# Side-chain swaps in an antibody Fv against a BolA family regulator

The target is a BolA family transcriptional regulator from Alphaproteobacteria.

Target sequence: MLKAQRIEEALKKVFQESSIDIVNDSEAHRGHAGYTDGETHFKVSIKSSKFSGMSRLQKHRCVHEALGPKLLSEIHALELQLTED

Starting Fv, numbered sequentially along each chain: VH: QVQLVESGGGVVRPGRSLRLSCAASGFTLSDYDMNWVRQAPGKGLEWVAYIKYDGSEKYYRDSVKGRFTISRDDSKNTLYLQMNSLRTEDTAVYYCARLFVTSLDSPFERYIMQVWGLGTTVTVSS VL: DIVMTQSPLSLSVTPGEPASISCRSSQSVDDDDEVNGADWYLQKPGHSPQLLIRLISVRASGVPDRFSGSGSGTEYTLKISRVEAEDVGVYYCMQQHGNTFTFGQGTKLEIK

Computed backbone of the complex, before any changes:
């Protein structure tokens, strides 16, 4: 299963009825042969009413908690855009 | 399995040079930003240097600027720290660390040291 | 320069009892700008450091839920609800400021 799909599944469990956009921003020609290193940089945009009343840090932590430590350990970069509905 | 192994430490006199290596296995080094962190005997952790995944940005703690150079050779999956003009206060165990990078609605990036190497010992004494 | 001050520098704890470690940053950070916050690292005896908590309160992989982090502004706290023998080691807080990283002096946790 692609990491983008795993990210989306994790986020949908927490951000139900929300707009979620995930872009794999990795450059696929990096790394050595046979390694899936093209799945290390992700841009994630979430528009959700769940962010109402949250500080920037609370939004940041909310997404990190939703993804969980295992998935976060498998990627290098996560660029977030998190907006209230 | 993801692993970082440092080498190149040793005992040298002040004013000499050493080059440390950090060999990465289980992942592609060119996908990750990296740090060097050191720990003097009986003391705490101290950040030394940073390099961006593509090598385009490098930052150093003030006390090593002009003496230390961080670099990477992605064809060898290896990170380096060239240490010139060594001083007794540079005596430490040196660790490399693999970074996770995150940002929120901002150009400012937050760096988290997820994976640490085993360490290599540098002793500078007269 | 930013200074991260840990307290206490040493703890001796009876197994099963709680422990609390505080960390204070010498620079103020607004709540809305706390992207930098504090991270926590554990160095067990004879081992490399390992990430314990990121972003003030988010546990790293394999870290049990008896570890918790909190804080805001200049004050951050690591709590262990029930200390176990495997928790022995030195705990470091760390804060990023710009492109630099500053560790606290460390808190050594021992079992009574």
């Amino acid at each position: 299963m692609l990491k983008a799909q795993r990210i989306e599944e994790a986020l949908k469990k927490v951000f139900q009825e929300s707009s979620i956009d995930i872009v794999n921003d990795s450059e696929a020609h990096r790394g050595h042969a046979g390694y899936t290193d093209g799945e290390t940089h992700f841009k994630v945009s979430i528009k959700s009413s769940k962010f109402s009343g949250m500080s920037r840090l609370q939004k940041h932590r909310c997404v990190h908690e939703a993804l969980g430590p295992k998935l976060l350990s498998e990627i290098h970069a996560l660029e977030l855009q998190l907006t209230e509905d | 399995q993801v692993q970082l192994v440092e080498s190149g430490g040793g005992v040298v006199r002040p004013g000499r040079s050493l080059r440390l290596s950090c060999a990465a296995s289980g992942f592609t080094l060119s996908d990750y930003d990296m740090n060097w962190v050191r720990q003097a005997p009986g003391k705490g952790l101290e950040w030394v240097a940073y390099i961006k995944y593509d090598g385009s940005e490098k930052y150093y703690r003030d006390s090593v600027k002009g003496r230390f150079t961080i670099s990477r050779d992605d064809s060898k999956n290896t990170l380096y720290l060239q240490m010139n003009s060594l001083r007794t206060e540079d005596t430490a165990v040196y660790y490399c660390a693999r970074l996770f990078v995150t940002s929120l609605d901002s150009p400012f990036e937050r760096y988290i040291m997820q994976v640490w190497g085993l360490g290599t010992t540098v002793t500078v004494s007269s | 320069d930013i200074v991260m001050t840990q307290s206490p520098l040493s703890l001796s704890v009876t197994p099963g009892e709680p422990a609390s470690i505080s960390c204070r940053s010498s620079q103020s950070v607004d709540d809305d700008d706390e992207v930098n916050g504090a991270d926590w690292y554990l160095q067990k005896p004879g081992h490399s450091p390992q990430l314990l908590i990121r972003l003030i309160s988010v546990r790293a992989s394999g870290v049990p839920d008896r570890f918790s982090g909190s804080g805001s502004g200049t004050e951050y706290t690591l709590k262990i609800s029930r200390v176990e023998a495997e928790d022995v080691g030195v705990y470091y807080c760390m804060q990023q400021h710009g492109n630099t990283f500053t560790f606290g002096q460390g808190t050594k946790l021992e079992i009574k």

All structures and binding effects here are computed estimates that await experimental testing.

## 1. VH leucine 99 to tyrosine

In brief, the prediction for leucine 99 to tyrosine, in CDR-H3, is far worse than for the starting design, which remains the incumbent. VH Leu99 hydrogen-bonds to target His76 through its backbone, whereas the variant cannot be placed reliably on the target. Tyrosine offers the same backbone atoms, so its bulk may instead disturb the loop that positions them.

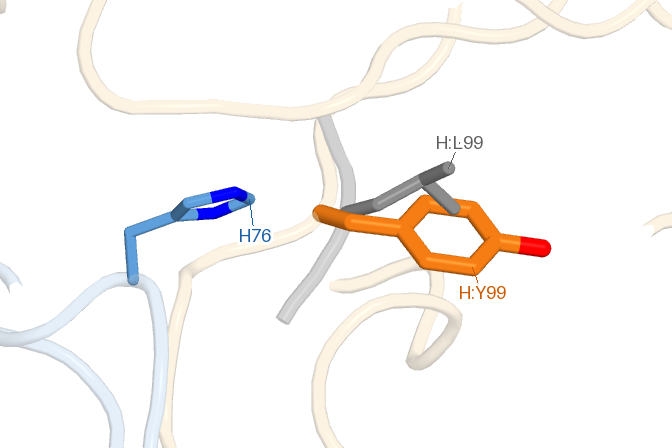
VH leucine 99 (gray) to tyrosine (orange), overlaid on the incumbent's pose, with target His76 (blue). Throughout, dashed lines are the polar contacts of just the one model drawn; the text counts only contacts that most of the models share.

## 2. VH aspartate 105 to leucine

With aspartate 105 to leucine in place in CDR-H3, predicted binding is much weaker than for the incumbent. VH Asp105 pairs backbone to backbone with target Leu80 and also hydrogen-bonds to the main chain of target Leu82. The variant has no dependable binding mode, perhaps because a hydrocarbon side chain cannot supply the second bond.

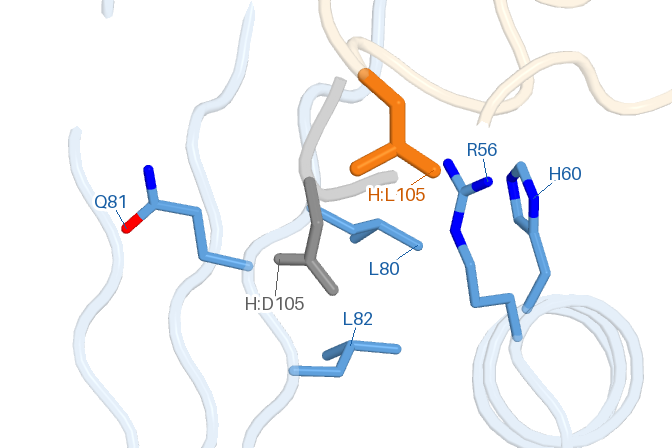
VH aspartate 105 to leucine, overlaid on the incumbent's pose near target Leu80, Gln81 and Leu82.

## 3. VH leucine 99 to phenylalanine

Taken on its own, leucine 99 to phenylalanine is predicted to disfavor binding strongly. The modelled complex is too uncertain to show whether the backbone bond to target His76 survives. Since phenylalanine and tyrosine both fare badly, the tyrosine hydroxyl is unlikely to be the main problem.

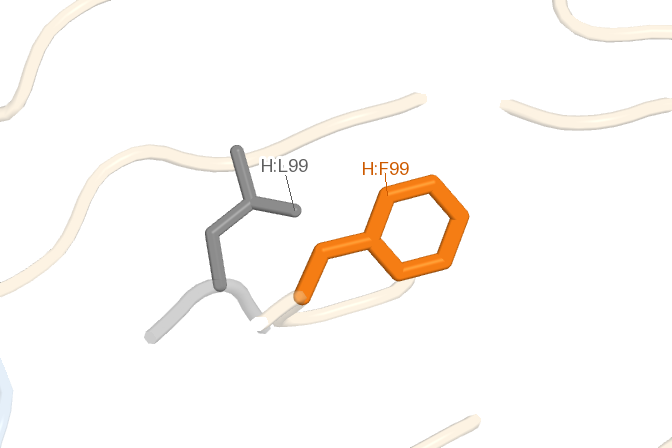
VH leucine 99 to phenylalanine, overlaid on the incumbent's pose.

## 4. VH arginine 98 to lysine

Swapping arginine 98 to lysine, at the base of CDR-H3, leaves the Fv's predicted hold looser than the incumbent's. VH Arg98 only grazes target Ser73, and the variant's placement is uncertain. Both residues are positive, which suggests a role for the guanidinium group, although so faint a contact explains little.

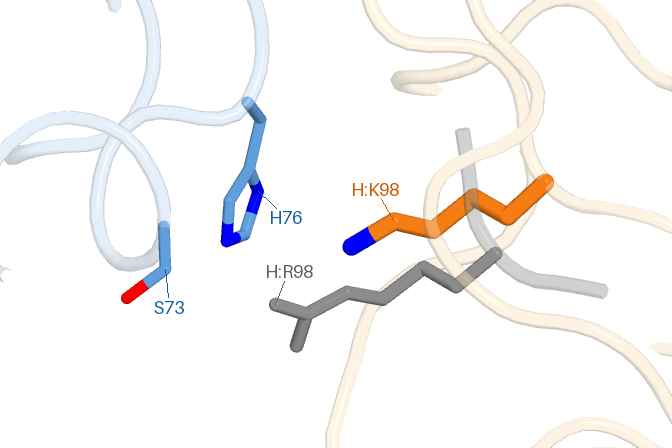
VH arginine 98 to lysine, with target Ser73 and His76.

## 5. VH leucine 99 to lysine

Against the target, the leucine 99 to lysine form is predicted to perform far worse than the incumbent. The arrangement that bonds this backbone to target His76 again gives way to an unreliable model. A flexible, charged chain is thus rejected along with two aromatic rings, suggesting that the loop needs a moderately sized aliphatic residue here.

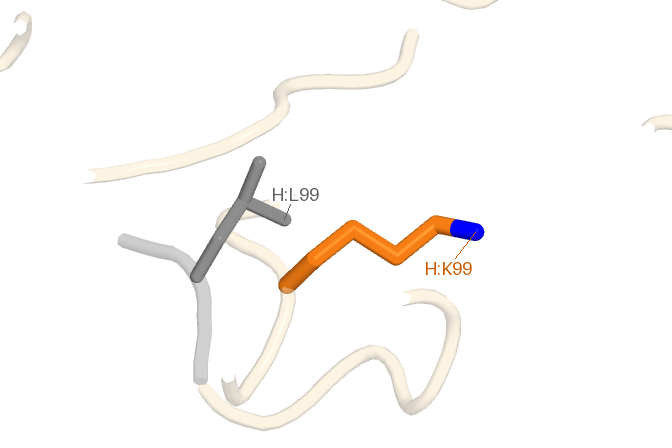
The site of VH leucine 99 to lysine.

## 6. VL glutamate 34 to tryptophan

When it comes to glutamate 34 to tryptophan, in CDR-L1, computed binding gets much worse. VL Glu34 rests against target Leu57, on a helix that also carries Arg56 and Arg61, while the variant finds no well-defined orientation. The large indole may crowd this helix, and the swap also removes a negative charge near a basic surface.

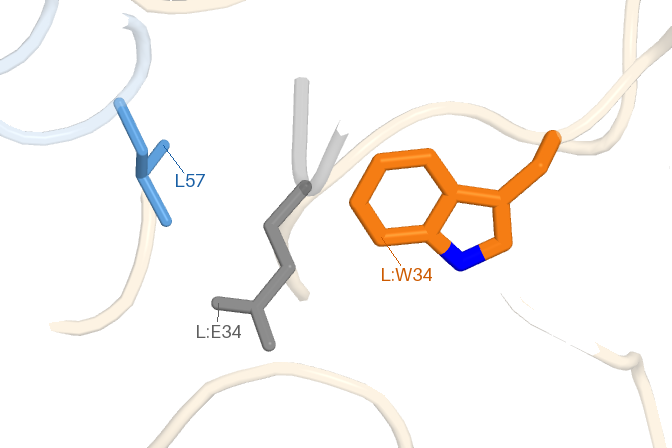
VL glutamate 34 to tryptophan, overlaid on the incumbent's pose beside target Leu57.

## 7. VL leucine 55 to glutamine

In a word, the prediction for leucine 55 to glutamine, in CDR-L2, is worse. VL Leu55 lies across target His60, Arg61 and His64 on one helical face; the glutamine's contacts cannot be assigned with confidence. A polar amide probably covers the histidine rings and the arginine's aliphatic stem less well than leucine does.

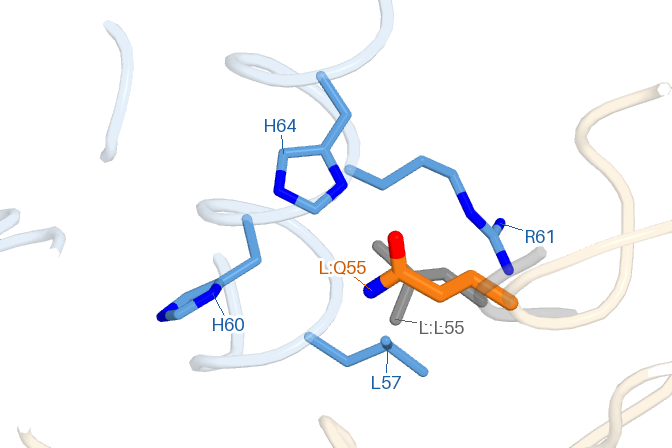
VL leucine 55 to glutamine, with target Leu57, His60, Arg61 and His64.

## 8. VH serine 106 to valine

With serine 106 to valine in CDR-H3, binding is expected to be weaker than for the incumbent. VH Ser106 makes only marginal contact with target Arg56, and no trustworthy complex emerges for valine. The contacts leave the cause open, though a larger side chain could restrict the loop's shape.

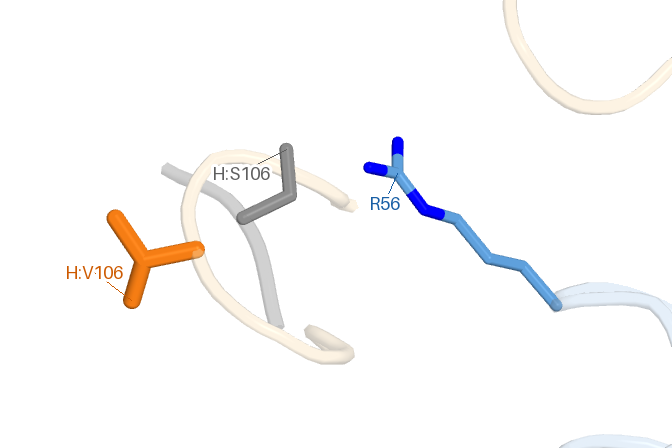
VH serine 106 to valine, beside target Arg56.

## 9. VH glutamate 109 to arginine

By itself, glutamate 109 to arginine, in CDR-H3, appears to favor binding in the prediction, and the variant becomes the incumbent. Neither residue touches the target consistently. Elsewhere, VL Ile56 gains contact with target Arg61, and VH Asp31 loses contact with target Thr40. The benefit is presumably indirect, with the charge reversal perhaps altering how the loop sits within the Fv.

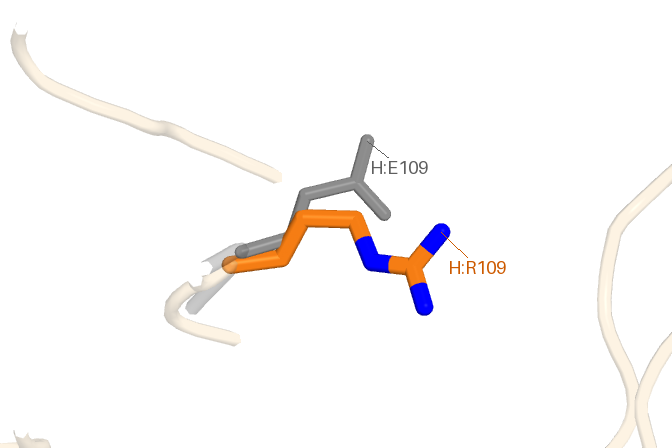
The site of VH glutamate 109 to arginine.

## 10. VH leucine 104 to aspartate

Changing leucine 104 to aspartate, in CDR-H3, leaves the modelled grip far looser than the incumbent's. VH Leu104 nestles among target Arg56, Lys59, His60, Leu80 and Leu82, with a backbone hydrogen bond to Arg56. The variant cannot be positioned reliably. In this sequence background, aspartate apparently fails to make up for the lost nonpolar packing.

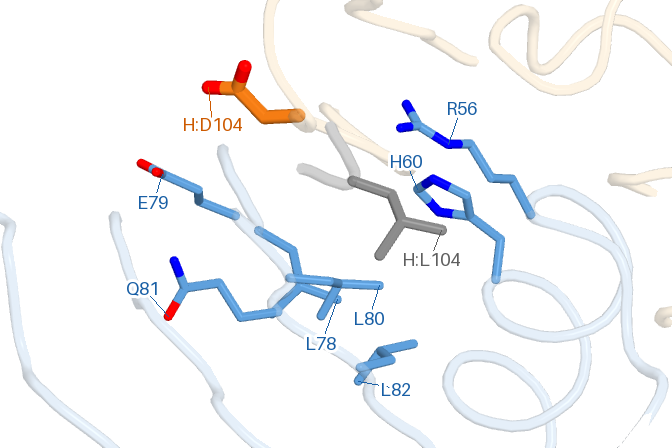
VH leucine 104 to aspartate, overlaid on the incumbent's pose near target Arg56, His60, Leu80 and Leu82.

## 11. VL arginine 54 to tyrosine

The form carrying arginine 54 to tyrosine, a framework swap, is predicted to perform far worse than the incumbent. VL Arg54 leans on target Leu72, whereas the tyrosine variant has no clear binding geometry. A rigid ring may be unable to follow the path of the long, flexible arginine, and the lost charge may also matter.

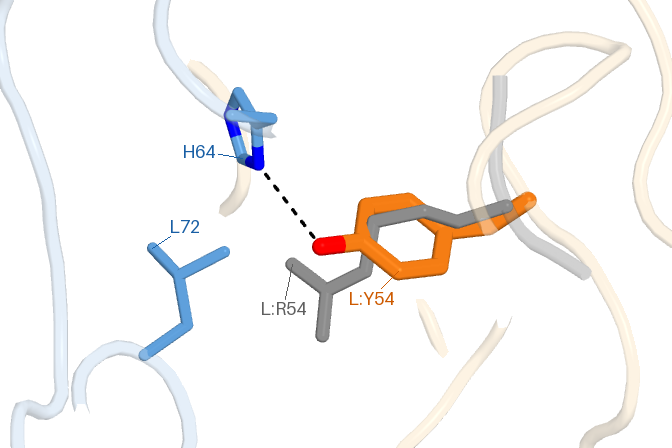
VL arginine 54 to tyrosine, with target His64 and Leu72.

## 12. VH tyrosine 53 to glutamate

As for tyrosine 53 to glutamate, in CDR-H2, predicted binding gets better, and the swap joins VH Arg109 in the incumbent. VH Tyr53 simply sits against target His29. Glutamate keeps that contact and adds hydrogen bonds to target His29 and His41, a likely source of the gain because a carboxylate readily accepts bonds from histidine. Meanwhile, VH Asp31 regains target Thr40, and VL Ile56 parts from target Arg61.

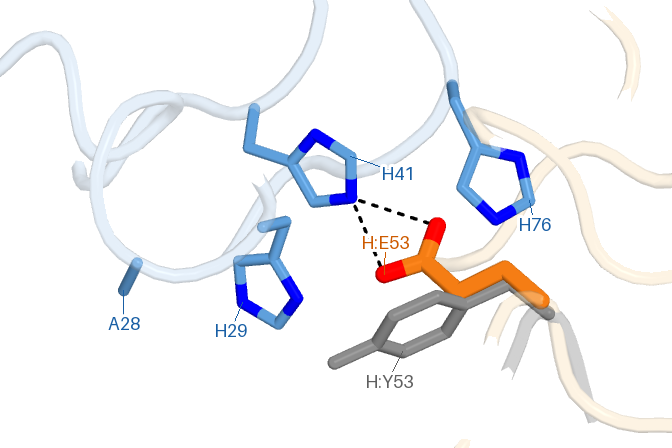
VH tyrosine 53 to glutamate, with target Ala28, His29, His41 and His76.

## 13. VH serine 106 to glutamate

Summed up in a word, the computed result for serine 106 to glutamate is worse. Where serine merely brushes target Arg56, glutamate forms a salt bridge with it, so the visible contact does not explain the loss. Together with valine, this result suggests that the loop prefers a small residue here, even over an added charge pair.

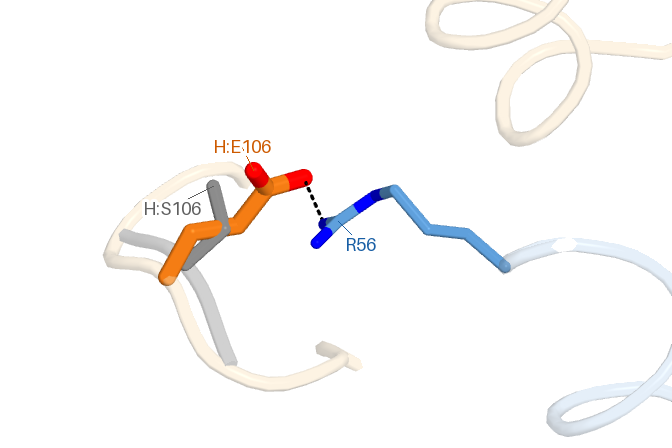
VH serine 106 to glutamate, beside target Arg56.

## 14. VL aspartate 31 to serine

With aspartate 31 to serine in place in CDR-L1, predicted binding is about the same as for the incumbent. Neither side chain keeps a lasting contact with the target, consistent with this charge contributing little. The swap is not carried forward.

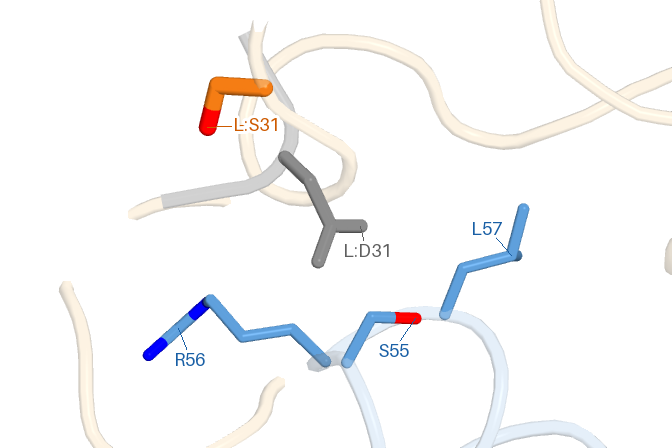
VL aspartate 31 to serine, with target Ser55, Arg56 and Leu57.

## 15. VH leucine 104 to aspartate

Taken alone on the present incumbent, leucine 104 to aspartate is predicted to favor binding, and it is retained. VH Asp104 stays against target Arg56 and forms a salt bridge there, giving up leucine's backbone bond to that residue and its packing with target His60, Leu80 and Leu82. VH Phe108 now meets target Arg56 and His60, and VL Ile56 returns to target Arg61. These gains seem to outweigh the additional loss of hydrogen bonds from VH Thr102 and Asp105 to the backbones of target Leu78 and Leu80, respectively.

The same swap fares far worse in trial 10, and the only sequence difference is VH Glu53. Its bonds may steady the complex enough for CDR-H3 to rearrange.

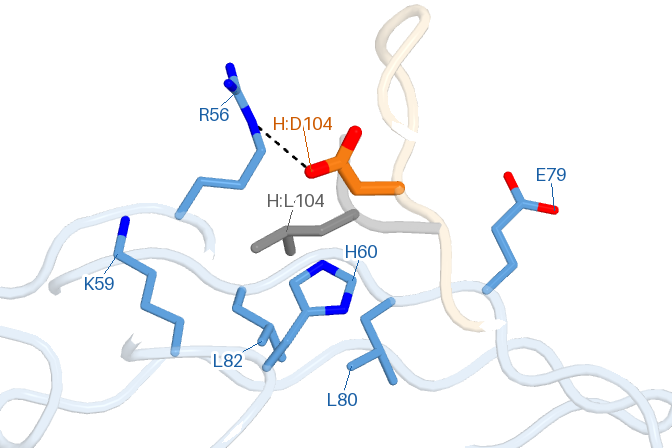
VH leucine 104 to aspartate, with target Arg56, Lys59, His60, Leu80 and Leu82.

## 16. VH phenylalanine 100 to leucine

The swap of phenylalanine 100 to leucine, in CDR-H3, leaves the predicted hold much looser than the incumbent's. VH Phe100 fits among target His64, Leu72, Ile75, His76 and Leu78, where helices, a loop and a strand meet. The variant yields no convincing complex. Leucine is also hydrophobic, but probably lacks the size and flat surface to fill this site.

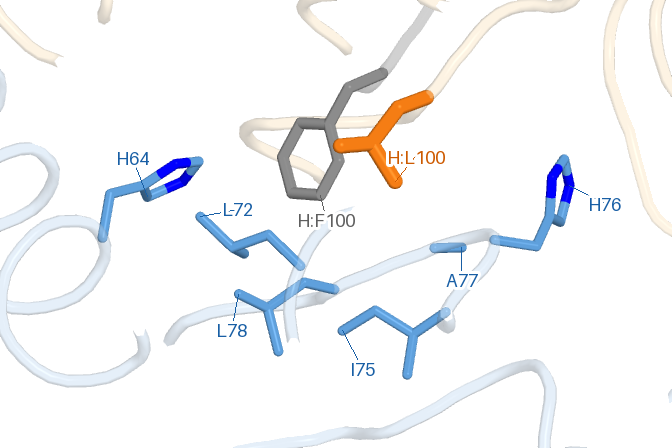
VH phenylalanine 100 to leucine, with target His64, Leu72, Ile75, His76 and Leu78.

## 17. VH aspartate 33 to alanine

Against the target, the aspartate 33 to alanine form is expected to perform far worse than the incumbent. VH Asp33, in CDR-H1, lies against target His76 and hydrogen-bonds to it through both backbone and side chain. Alanine removes the carboxylate, and the Fv's orientation becomes uncertain, suggesting that the side-chain bond is an important anchor.

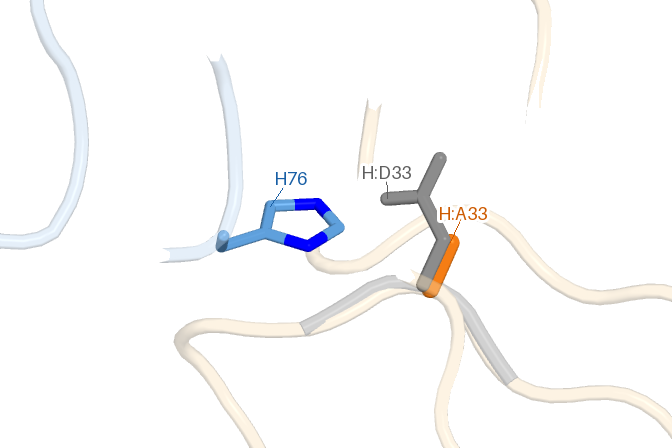
VH aspartate 33 to alanine, overlaid on the incumbent's pose beside target His76.

## 18. VL arginine 54 to valine

In the case of arginine 54 to valine, modelled binding gets worse, and the incumbent stands. By now this framework arginine touches target His64 and Leu72 and hydrogen-bonds to the histidine. Valine maintains no target contact, and VL Ile56 loses target Arg61; a new bond from VH Glu53 to target His76 apparently does not compensate. Alongside tyrosine, this points to a need for arginine's flexible reach and polar tip.

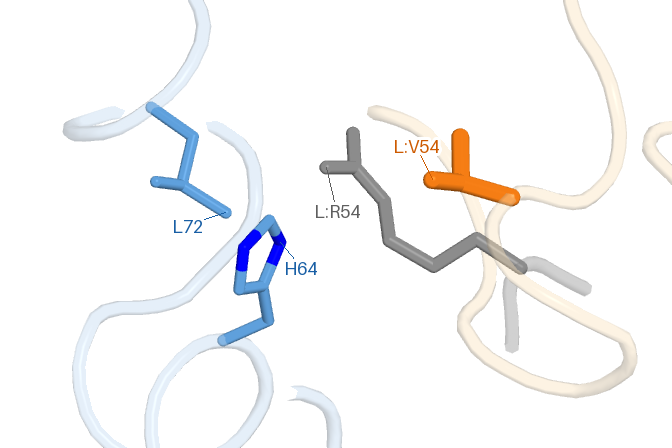
VL arginine 54 to valine, with target His64 and Leu72.

## The best design and what the target favors

The best design carries three VH swaps: tyrosine 53 to glutamate, leucine 104 to aspartate and glutamate 109 to arginine. Its predicted binding is far better than that of the start, and its interface is modelled with confidence.

Final Fv: VH: QVQLVESGGGVVRPGRSLRLSCAASGFTLSDYDMNWVRQAPGKGLEWVAYIKEDGSEKYYRDSVKGRFTISRDDSKNTLYLQMNSLRTEDTAVYYCARLFVTSDDSPFRRYIMQVWGLGTTVTVSS VL: DIVMTQSPLSLSVTPGEPASISCRSSQSVDDDDEVNGADWYLQKPGHSPQLLIRLISVRASGVPDRFSGSGSGTEYTLKISRVEAEDVGVYYCMQQHGNTFTFGQGTKLEIK

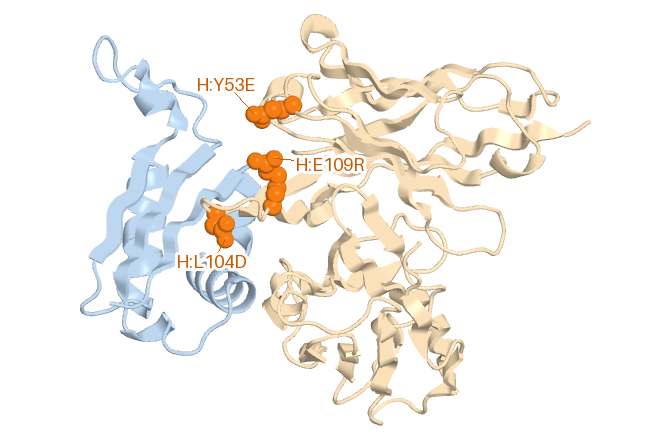
The whole final complex, with the target pale blue, the Fv pale orange and the side chains that differ from the start as orange spheres.

The predictions favor an interface centered on CDR-H3. VH Val101 and Ser103 pair with the target backbone at His76, Leu78 and Leu80, VH Thr102 bonds to target His60 and His64, and aromatic VH Phe100 fills the site between helix and strand. Nonpolar VL Leu55 and long, basic VL Arg54 cover the helical surface around target His64.

Acidic side chains are favored at VH 33 for target His76 and at VH 53 for target His41. Aspartate at VH 104 pairs with target Arg56, but is predicted to help only once VH Glu53 is present. Arginine is preferred at VH 109 despite making no stable target contact, and at VH 98, where it bonds to the backbone of target Ser73 in the final model.

The predictions argue against aromatic residues or lysine at VH 99, leucine at VH 100 or 105, enlarging VH Ser106, and tryptophan at VL 34. Overall, they favor matching the target's histidines and Arg56 with polar partners while preserving the residues that appear to shape CDR-H3.